A nanobody against a Eubacterium protein phosphatase

The site on this protein phosphatase from Eubacterium posed a problem of mixed chemistry. Its strands, helices and loops placed aliphatic and aromatic groups among acidic, basic and amide side chains, so a binder had to cover nonpolar surface while compensating polar groups for the water it displaced.

The target sequence, possibly a single domain of the protein, was: MHYAARTERGRRENNEDAYLILDQQKLFAVADGVGGNRSGEIASSTAVKEIRKYVEEHPLDDRSGADTEEYFDEMIRTVNDVVIRKAESSDRCRGMATTLVIARLTGNTLHIANVGDSRAYLYHDGSLEQITVDHTYVNTLVMAGVITEEEAKVHENKNMITRAVGADHDVDVDYFRETVVPGDVLLLCTDGLYDTLRREQIAAEVTCGRTLDETCRELTKLASLKGSNDNITLICAEIAEDDIHE

The starting binder, a nanobody of 124 residues, was: AVQLQASGGGFVQPGGSLRLSCAASGFTSGLVTMGWFRQAPGKEREFVSYINFVDGSTYYEDSVKGRFTISRDNSKNTVYLQMNSLRAEDTATYYCAANPFGGNSYGEYSYEYWGQGTQVTVSS

The two are predicted to dock like this:
């Protein structure tokens, strides 16, 4: 797959985001770390380190497309246990956790796993759609009909996530599948990118005819110009004809 | 085995320059981030600079910004730290570090691989 990535500290003292690209496995991950004493950077980096280690120890293959969800489930539970143990290992790391969004292309199917409020978007057939569902307190209220989406954007607890890797021994993971074609674009990102941008603004940058590297640079620049105060991390990946196997 | 080898340290007078090198070998997956840390005697190890190989971005600790420049060679196997306008407070053992994943981190705990240090001494 053709891909580009960018990660920026932004206006924070450190960058607690991490990303992983396993090109040969067509696997991409983004993690947004949280925790006091800058332990969020330890949580997010631990998560992506353990994913890489897990994939090295338990190789993926193309015939496992139907088993990819089971593979992700086992892998993410392993990663969750490691983050919990690291959090318990010192006072600095106590209470650390991370979001995690993972995508893998197998055949013509894009498999996505999500914990938290990092996002996967897919540009397909002229439109950009969010694939993942945010694990936030306010999204729970929106889905229950208690508040509107507009009220959620200004809610005092709008940044409260309800699921994270490292937060609970029994992590609850969402799984998604998308059928893809050549020319489709996957976007994985943290809330530093999307908090200040509408979907239409993101879509405009993805469809502008730039290279993936230029698209990543322009998206981060736009988020910063629109007042993003967070770490900004994204991966853009374009599906080519030779990536698809039916 | 993964190895990072730092070199180029030495003695220099205040206002002088040095260029450090860090060579990486034994990696089975591509490196994404390489950086420099330093540790003065009796102090904790502190961040100096890093470079991201995927997007080409560079970052510097505030006290070295404008004086130090991080760069890499075309092969992606070696990074350099050009240190200009050196001061007594730059005296330290300098360590290089690397990750096969992305993350702009100023904390030493985010880095997976570490090299042996190279000594820089700035003294009149």
């Amino acid at each position: 797959m053709h891909y580009a990535a960018r990660t920026e500290r932004g206006r924070r003292e450190n960058n607690e985001d991490a990303y992983l690209i396993l090109d040969q496995q067509k696997l991409f991950a983004v993690a947004d770390g949280v925790g006091g004493n800058r332990s969020g950077e330890i949580a997010s980096s631990t998560a992506v380190k353990e994913i890489r280690k897990y994939v090295e120890e338990h190789p993926l293959d193309d015939r496992s497309g139907a088993d990819t969800e089971e593979y992700f489930d086992e892998m993410i539970r392993t990663v969750n246990d490691v983050v919990i143990r690291k959090a318990e290992s010192s006072d600095r790391c106590r209470g650390m956790a991370t979001t995690l969004v993972i995508a893998r292309l197998t055949g013509n199917t894009l498999h996505i796993a999500n914990v938290g409020d990092s996002r996967a978007y897919l540009y397909h057939d002229g439109s950009l759609e969010q694939i993942t569902v945010d694990h936030t307190y306010v999204n729970t209220l929106v889905m229950a009909g208690v508040i509107t989406e507009e009220e959620a954007k200004v809610h005092e607890n709008k940044n409260m996530i309800t699921r994270a890797v490292g937060a609970d021994h029994d992590v609850d993971v969402d799984y998604f599948r998308e059928t893809v074609v050549p020319g489709d674009v996957l976007l994985l990102c943290t809330d530093g990118l999307y908090d200040t941008l509408r979907r239409e603004q993101i879509a405009a940058e993805v469809t502008c005819g730039r290279t993936l590297d230029e698209t990543c640079r322009e998206l981060t620049k736009l988020a910063s110009l629109k007042g993003s105060n967070d770490n900004i991390t994204l991966i853009c990946a374009e599906i080519a004809e030779d990536d698809i196997h039916e | 085995a993964v190895q990072l080898q730092a070199s180029g340290g030495g003695f220099v007078q205040p206002g002088g320059s040095l260029r450090l090198s860090c060579a990486a070998s034994g990696f089975t997956s591509g490196l994404v981030t390489m950086g420099w840390f330093r540790q003065a005697p009796g102090k904790e190890r502190e961040f100096v600079s890093y470079i991201n190989f995927v997007d080409g971005s560079t970052y510097y600790e505030d006290s070295v910004k404008g004086r130090f420049t991080i760069s890499r060679d075309n092969s992606k196997n070696t990074v350099y730290l050009q240190m200009n306008s050196l001061r007594a407070e730059d005296t330290a053992t300098y360590y290089c570090a690397a990750n096969p994943f992305g993350g702009n981190s100023y904390g030493e705990y985010s880095y997976e691989y570490w090299g042996q240090g190279t000594q820089v001494t700035v003294s009149s």

All structures and outcomes came from computational prediction, and none was measured experimentally. Residues were numbered sequentially along each chain, without an antibody numbering scheme. Each mutant was made from the running best, initially the starting design, and compared with it.

The first mutant combined G102I and E112W in the binder's CDR3 loop and ranked far worse. G102 had formed a backbone-to-backbone hydrogen bond with target Y19, while E112 had rested against target K49 and formed a salt bridge with target R52. The mutant could not be placed reliably on the target. Crowding beside the strand and loss of the negative charge were both plausible causes, but they could not be separated.

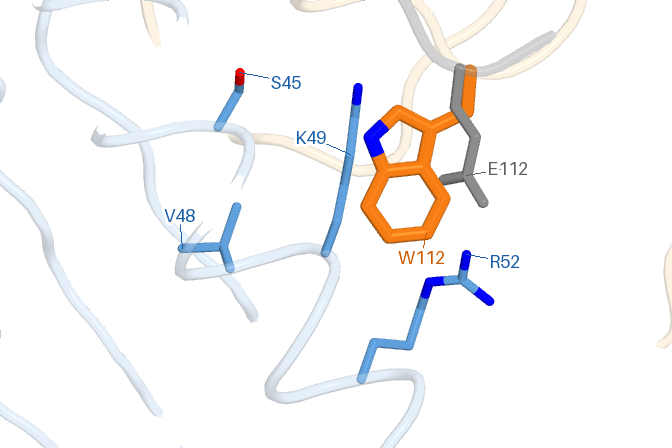
E112W, laid onto the earlier pose, is shown with the old side chain gray, the new one orange, and target S45, V48, K49 and R52 blue. Throughout, dashed lines are the polar contacts of just the one model drawn; some don't hold up in repeat predictions, and the text doesn't count them.

With G103P in CDR3, computed binding went down sharply. The glycine had only grazed target T7, N15, D17, A18 and Y19, yet its replacement left no dependable binding pose. Proline restricts the backbone and removes its amide hydrogen, so this position probably mattered more for loop shape than for direct contact.

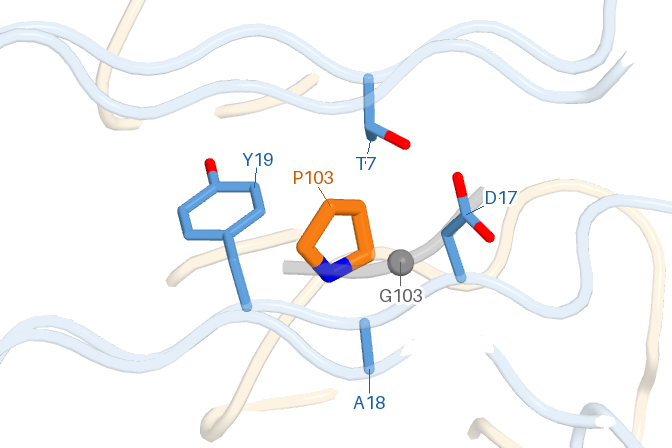
G103P is shown beside target T7, D17, A18 and Y19.

The CDR2 pair N52R and Y59K also ranked far below the running best. Binder N52 had hydrogen-bonded to target Y19, whereas Y59 had made only glancing contact with target E8. No convincing complex emerged with these long, positive side chains, and neither substitution could be blamed individually.

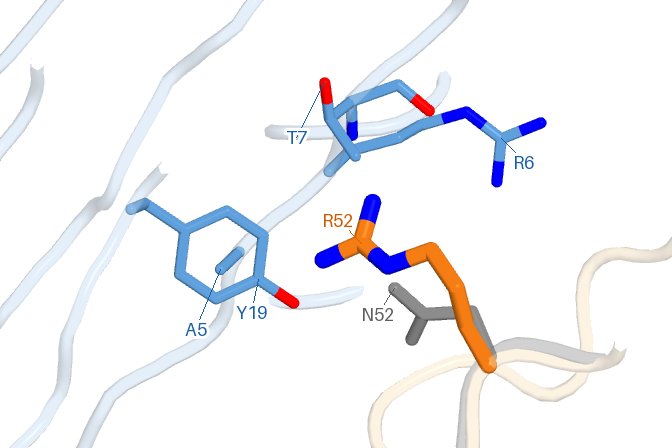
N52R is overlaid on the earlier pose, near target A5, R6, T7 and Y19.

N52M, made alone, lowered computed binding greatly. Methionine lost the hydrogen bond to target Y19 and found no lasting contact of its own. Binder V32, V54 and Y109 also lost their packing against target Y19, A5 and R92, respectively, although Y109 gained a backbone hydrogen bond to target K49. The short asparagine amide therefore seemed to help seat the surrounding binder surface against the target's strands.

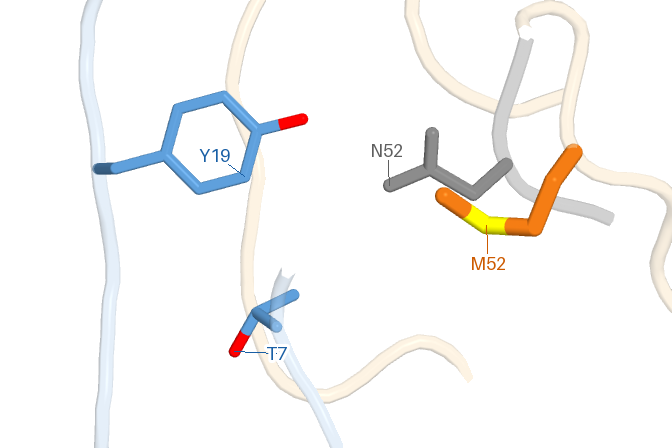
N52M is shown with target T7 and Y19.

A mutant carrying G102A and Y106F in CDR3 ranked much worse. Alanine packed against target Y19 in place of the glycine's backbone hydrogen bond. Binder Y106 had hydrogen-bonded to target R9 and lain against R9, E13 and N14, but phenylalanine, lacking the hydroxyl, merely brushed target N15. Both modest chemical changes thus came with the loss of a polar interaction, and either could have been costly.

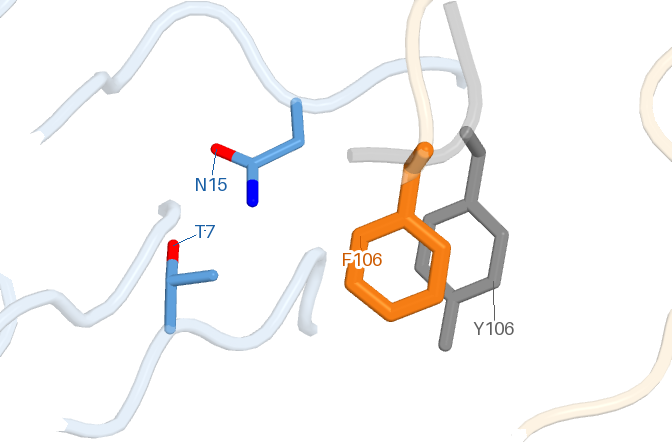
Y106F is shown near target T7 and N15, with the old binder laid onto the new pose.

The charge reversal E112K in CDR3 sent computed binding steeply down. Glutamate had lain against target K49 and paired with R52, whereas the lysine mutant had no trustworthy pose. Repulsion from this basic stretch of helix was a likely explanation.

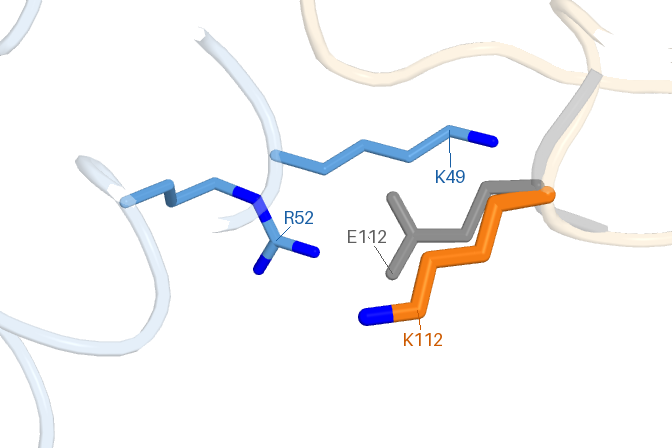
E112K is superimposed on the earlier pose beside target K49 and R52.

D55S, in CDR2, ranked far worse as well. The aspartate had packed against target R6, and with serine the binder's placement became uncertain. A neutral hydroxyl presumably could not replace the attraction between a carboxylate and the arginine.

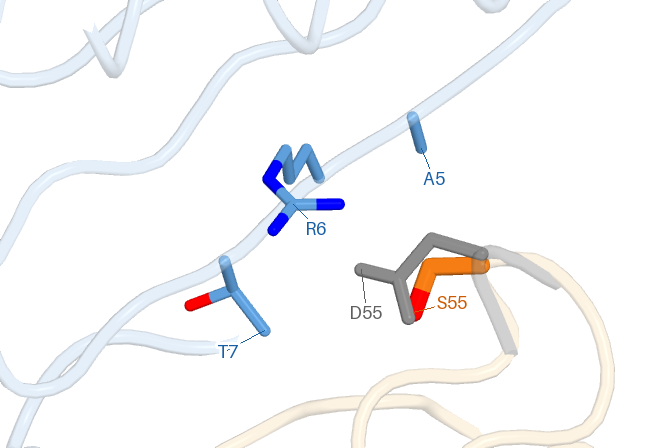
D55S is laid onto the earlier pose with target A5, R6 and T7.

The CDR3 substitution N104H ranked worse than the running best. Asparagine had only skimmed target N15 and D17, while histidine hydrogen-bonded to the backbone of target N15 and packed against E41. These added contacts did not explain the decline.

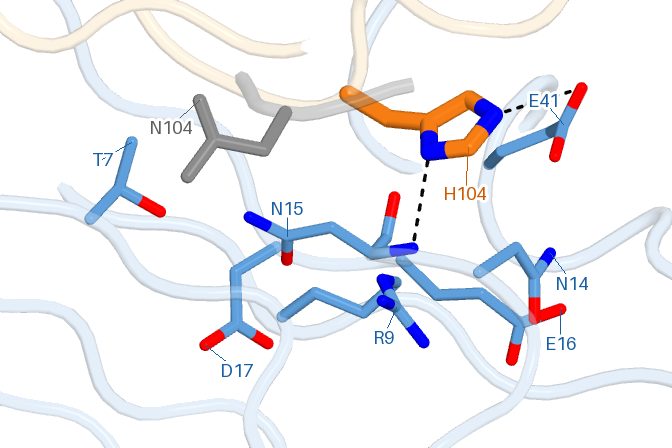
N104H is shown among target T7, R9, N14, N15, E16, D17 and E41.

When D55L in CDR2 was combined with G102P in CDR3, computed binding fell a long way. No reliable pose remained. Leucine removed the acidic group near target R6, and proline lacked both the flexibility and the amide hydrogen of the glycine that had paired with the backbone of target Y19. Either change might have been enough.

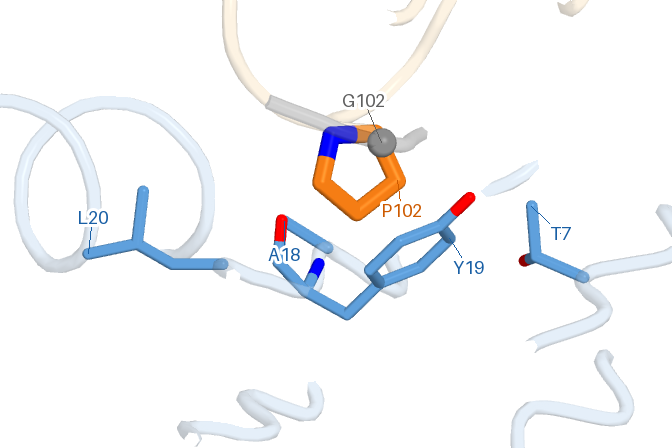
G102P is overlaid on the earlier pose beside target T7, A18, Y19 and L20.

S105G, in CDR3, ranked far better. Serine had hydrogen-bonded to target E41, and glycine made no persistent target contact, but the neighbouring binder residue N104 now hydrogen-bonded to both N14 and E41 of the target. Removing the side chain may have let the loop turn so that the asparagine could bridge a target loop and helix. This mutant became the running best, and S105G was carried forward.

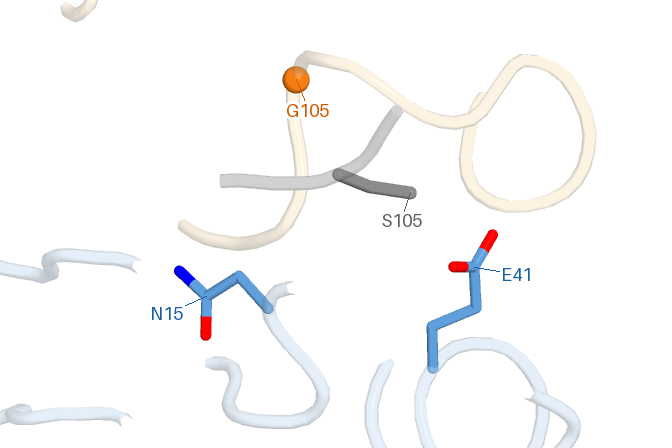
S105G is shown with target N15 and E41.

On that background, N104E brought computed binding down heavily. Glutamate still packed against target N15 and E41, but exchanged the hydrogen bonds to N14 and E41 for one to the N15 backbone. It also placed a negative charge close to target E41, a repulsion that probably added to the cost of losing the amide. Binder Y109 gained a backbone hydrogen bond to target K49, which did not make up the difference.

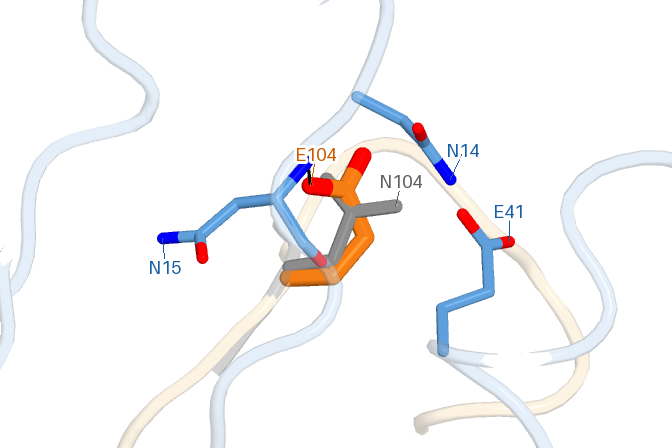
N104E is shown beside target N14, N15 and E41.

The CDR3 double mutant with F101Y and G103A ranked far worse. In the running best, F101 lay against target S45 and V48, and tyrosine extended this packing to L20 and K49. Like the glycine before it, A103 made only faint contacts, now with target D17, A18 and S45, while binder N104 lost its hydrogen bond to target N14. The added methyl group may have disturbed the turn, although this pair did not isolate its effect.

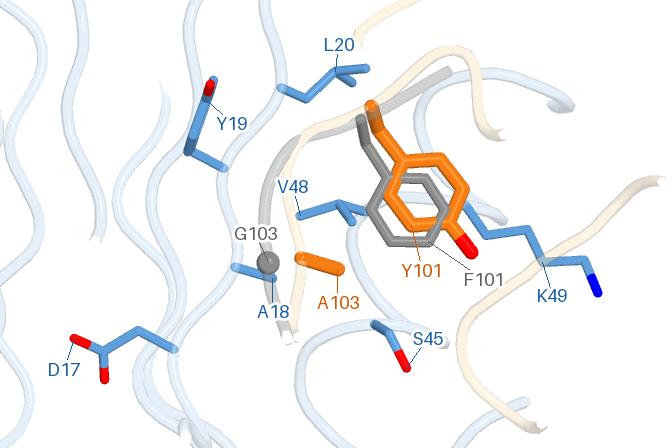
F101Y and G103A are shown with target D17, A18, Y19, L20, S45, V48 and K49.

Computed binding also dropped greatly with G103T and N104R together. The light contacts of G103 and the hydrogen bonds from N104 to target N14 and E41 gave way to an unresolved pose. Arginine might in principle have paired with target E41, but its length, the branched threonine beside it, or both apparently did not suit the loop.

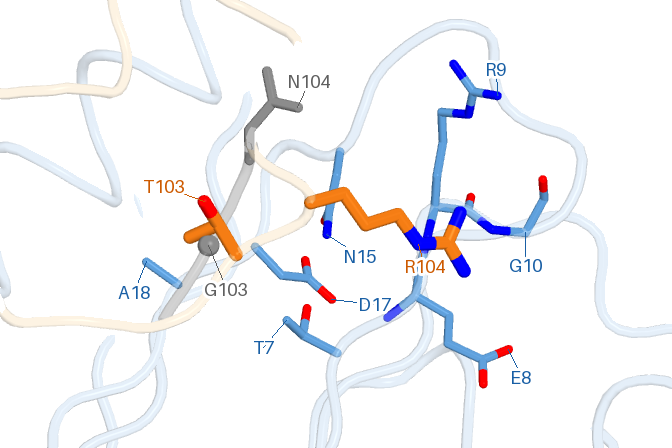
G103T and N104R are laid onto the earlier pose near target T7, E8, R9, G10, N15, D17 and A18.

Combining P100D with N104F in CDR3 gave a much worse ranking. Aspartate retained the proline's packing against target R52 and added a salt bridge to it. Phenylalanine rested on target N15 but could not supply the asparagine's hydrogen bonds to N14 and E41. Elsewhere, binder D55 gained packing against target R6, and binder Y106 gained a hydrogen bond to target R9 and a backbone hydrogen bond to N14, while binder V54 lost its packing against target A5. Loss of the N104 amide plausibly outweighed the gains, but P100D was not tested alone.

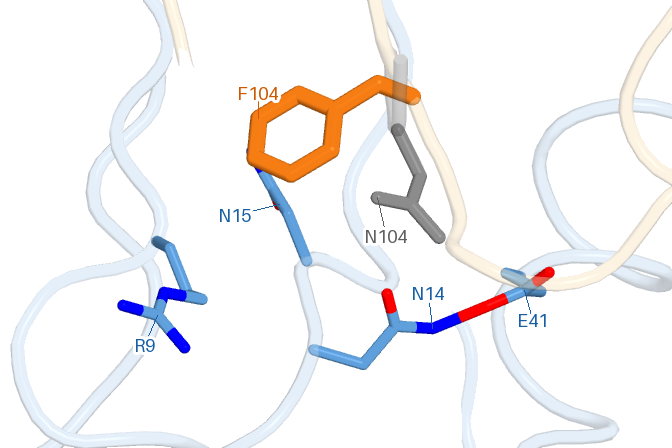
N104F is shown with target R9, N14, N15 and E41.

With P100T and F101Y in CDR3, computed binding went up. Threonine stayed against target R52 and added a hydrogen bond that the proline side chain could not offer. Tyrosine kept the packing against target S45 and V48 and extended it to A18 and K49. Neither substitution could take sole credit, although the result suggested that tyrosine was acceptable here and that G103A had been the liability in the earlier pairing. Both substitutions were kept in the new running best.

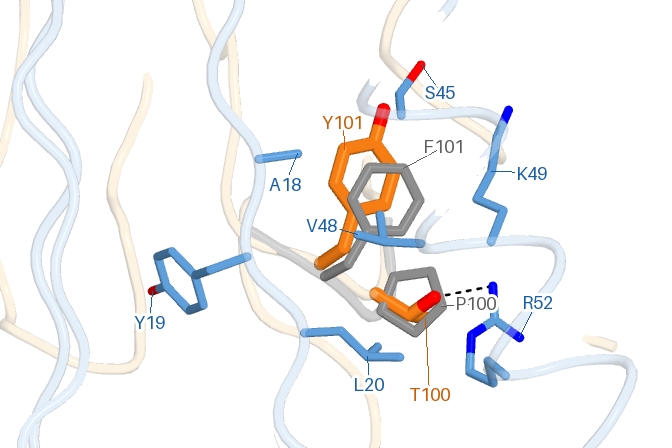
P100T and F101Y are shown among target A18, Y19, L20, S45, V48, K49 and R52.

The best design overall carried P100T, F101Y and S105G. It ranked far better than the starting nanobody, and its interface was predicted with confidence.

Its sequence was: AVQLQASGGGFVQPGGSLRLSCAASGFTSGLVTMGWFRQAPGKEREFVSYINFVDGSTYYEDSVKGRFTISRDNSKNTVYLQMNSLRAEDTATYYCAANTYGGNGYGEYSYEYWGQGTQVTVSS

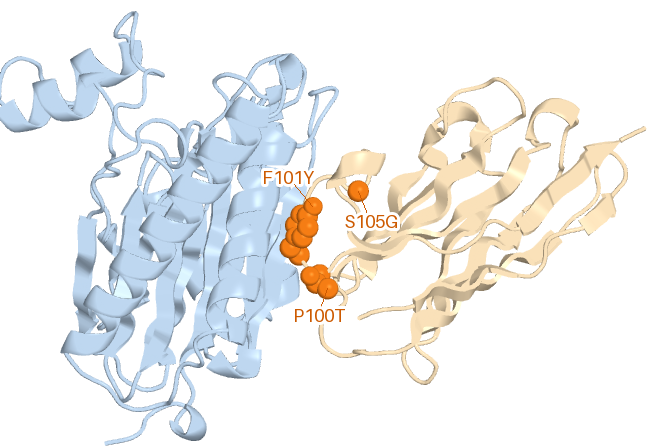
The whole final complex is shown with the target pale blue, the binder pale orange, and the side chains that differ from the start as orange spheres.

Taken together, the predictions favored a binder that engaged target Y19 from several directions, through nonpolar packing by V32 in CDR1 and V54 in CDR2, a hydrogen bond from the short amide of N52, and backbone pairing by G102. Along the target helix bearing S45, V48, K49 and R52, they favored an aromatic ring at binder position 101, best as tyrosine together with threonine at 100. Acidic binder residues were preferred beside basic target residues, with D55 forming a salt bridge to R6 in the final design and E112 resting against K49. Near the target's loops, binder Y106 lay against R9, and asparagine at 104 bridged target N14 and E41 once position 105 was glycine.

The predictions disfavored removing the charge at binder position 55, reversing it at 112, or exchanging the asparagines at 52 and 104 for larger or charged residues. Every mutant that replaced G102 or G103 also ranked far worse, although only G103P was tested alone. What they favored in CDR3 was a glycine-rich turn presenting a few well-matched side chains, and added contacts alone were no guarantee of better computed binding.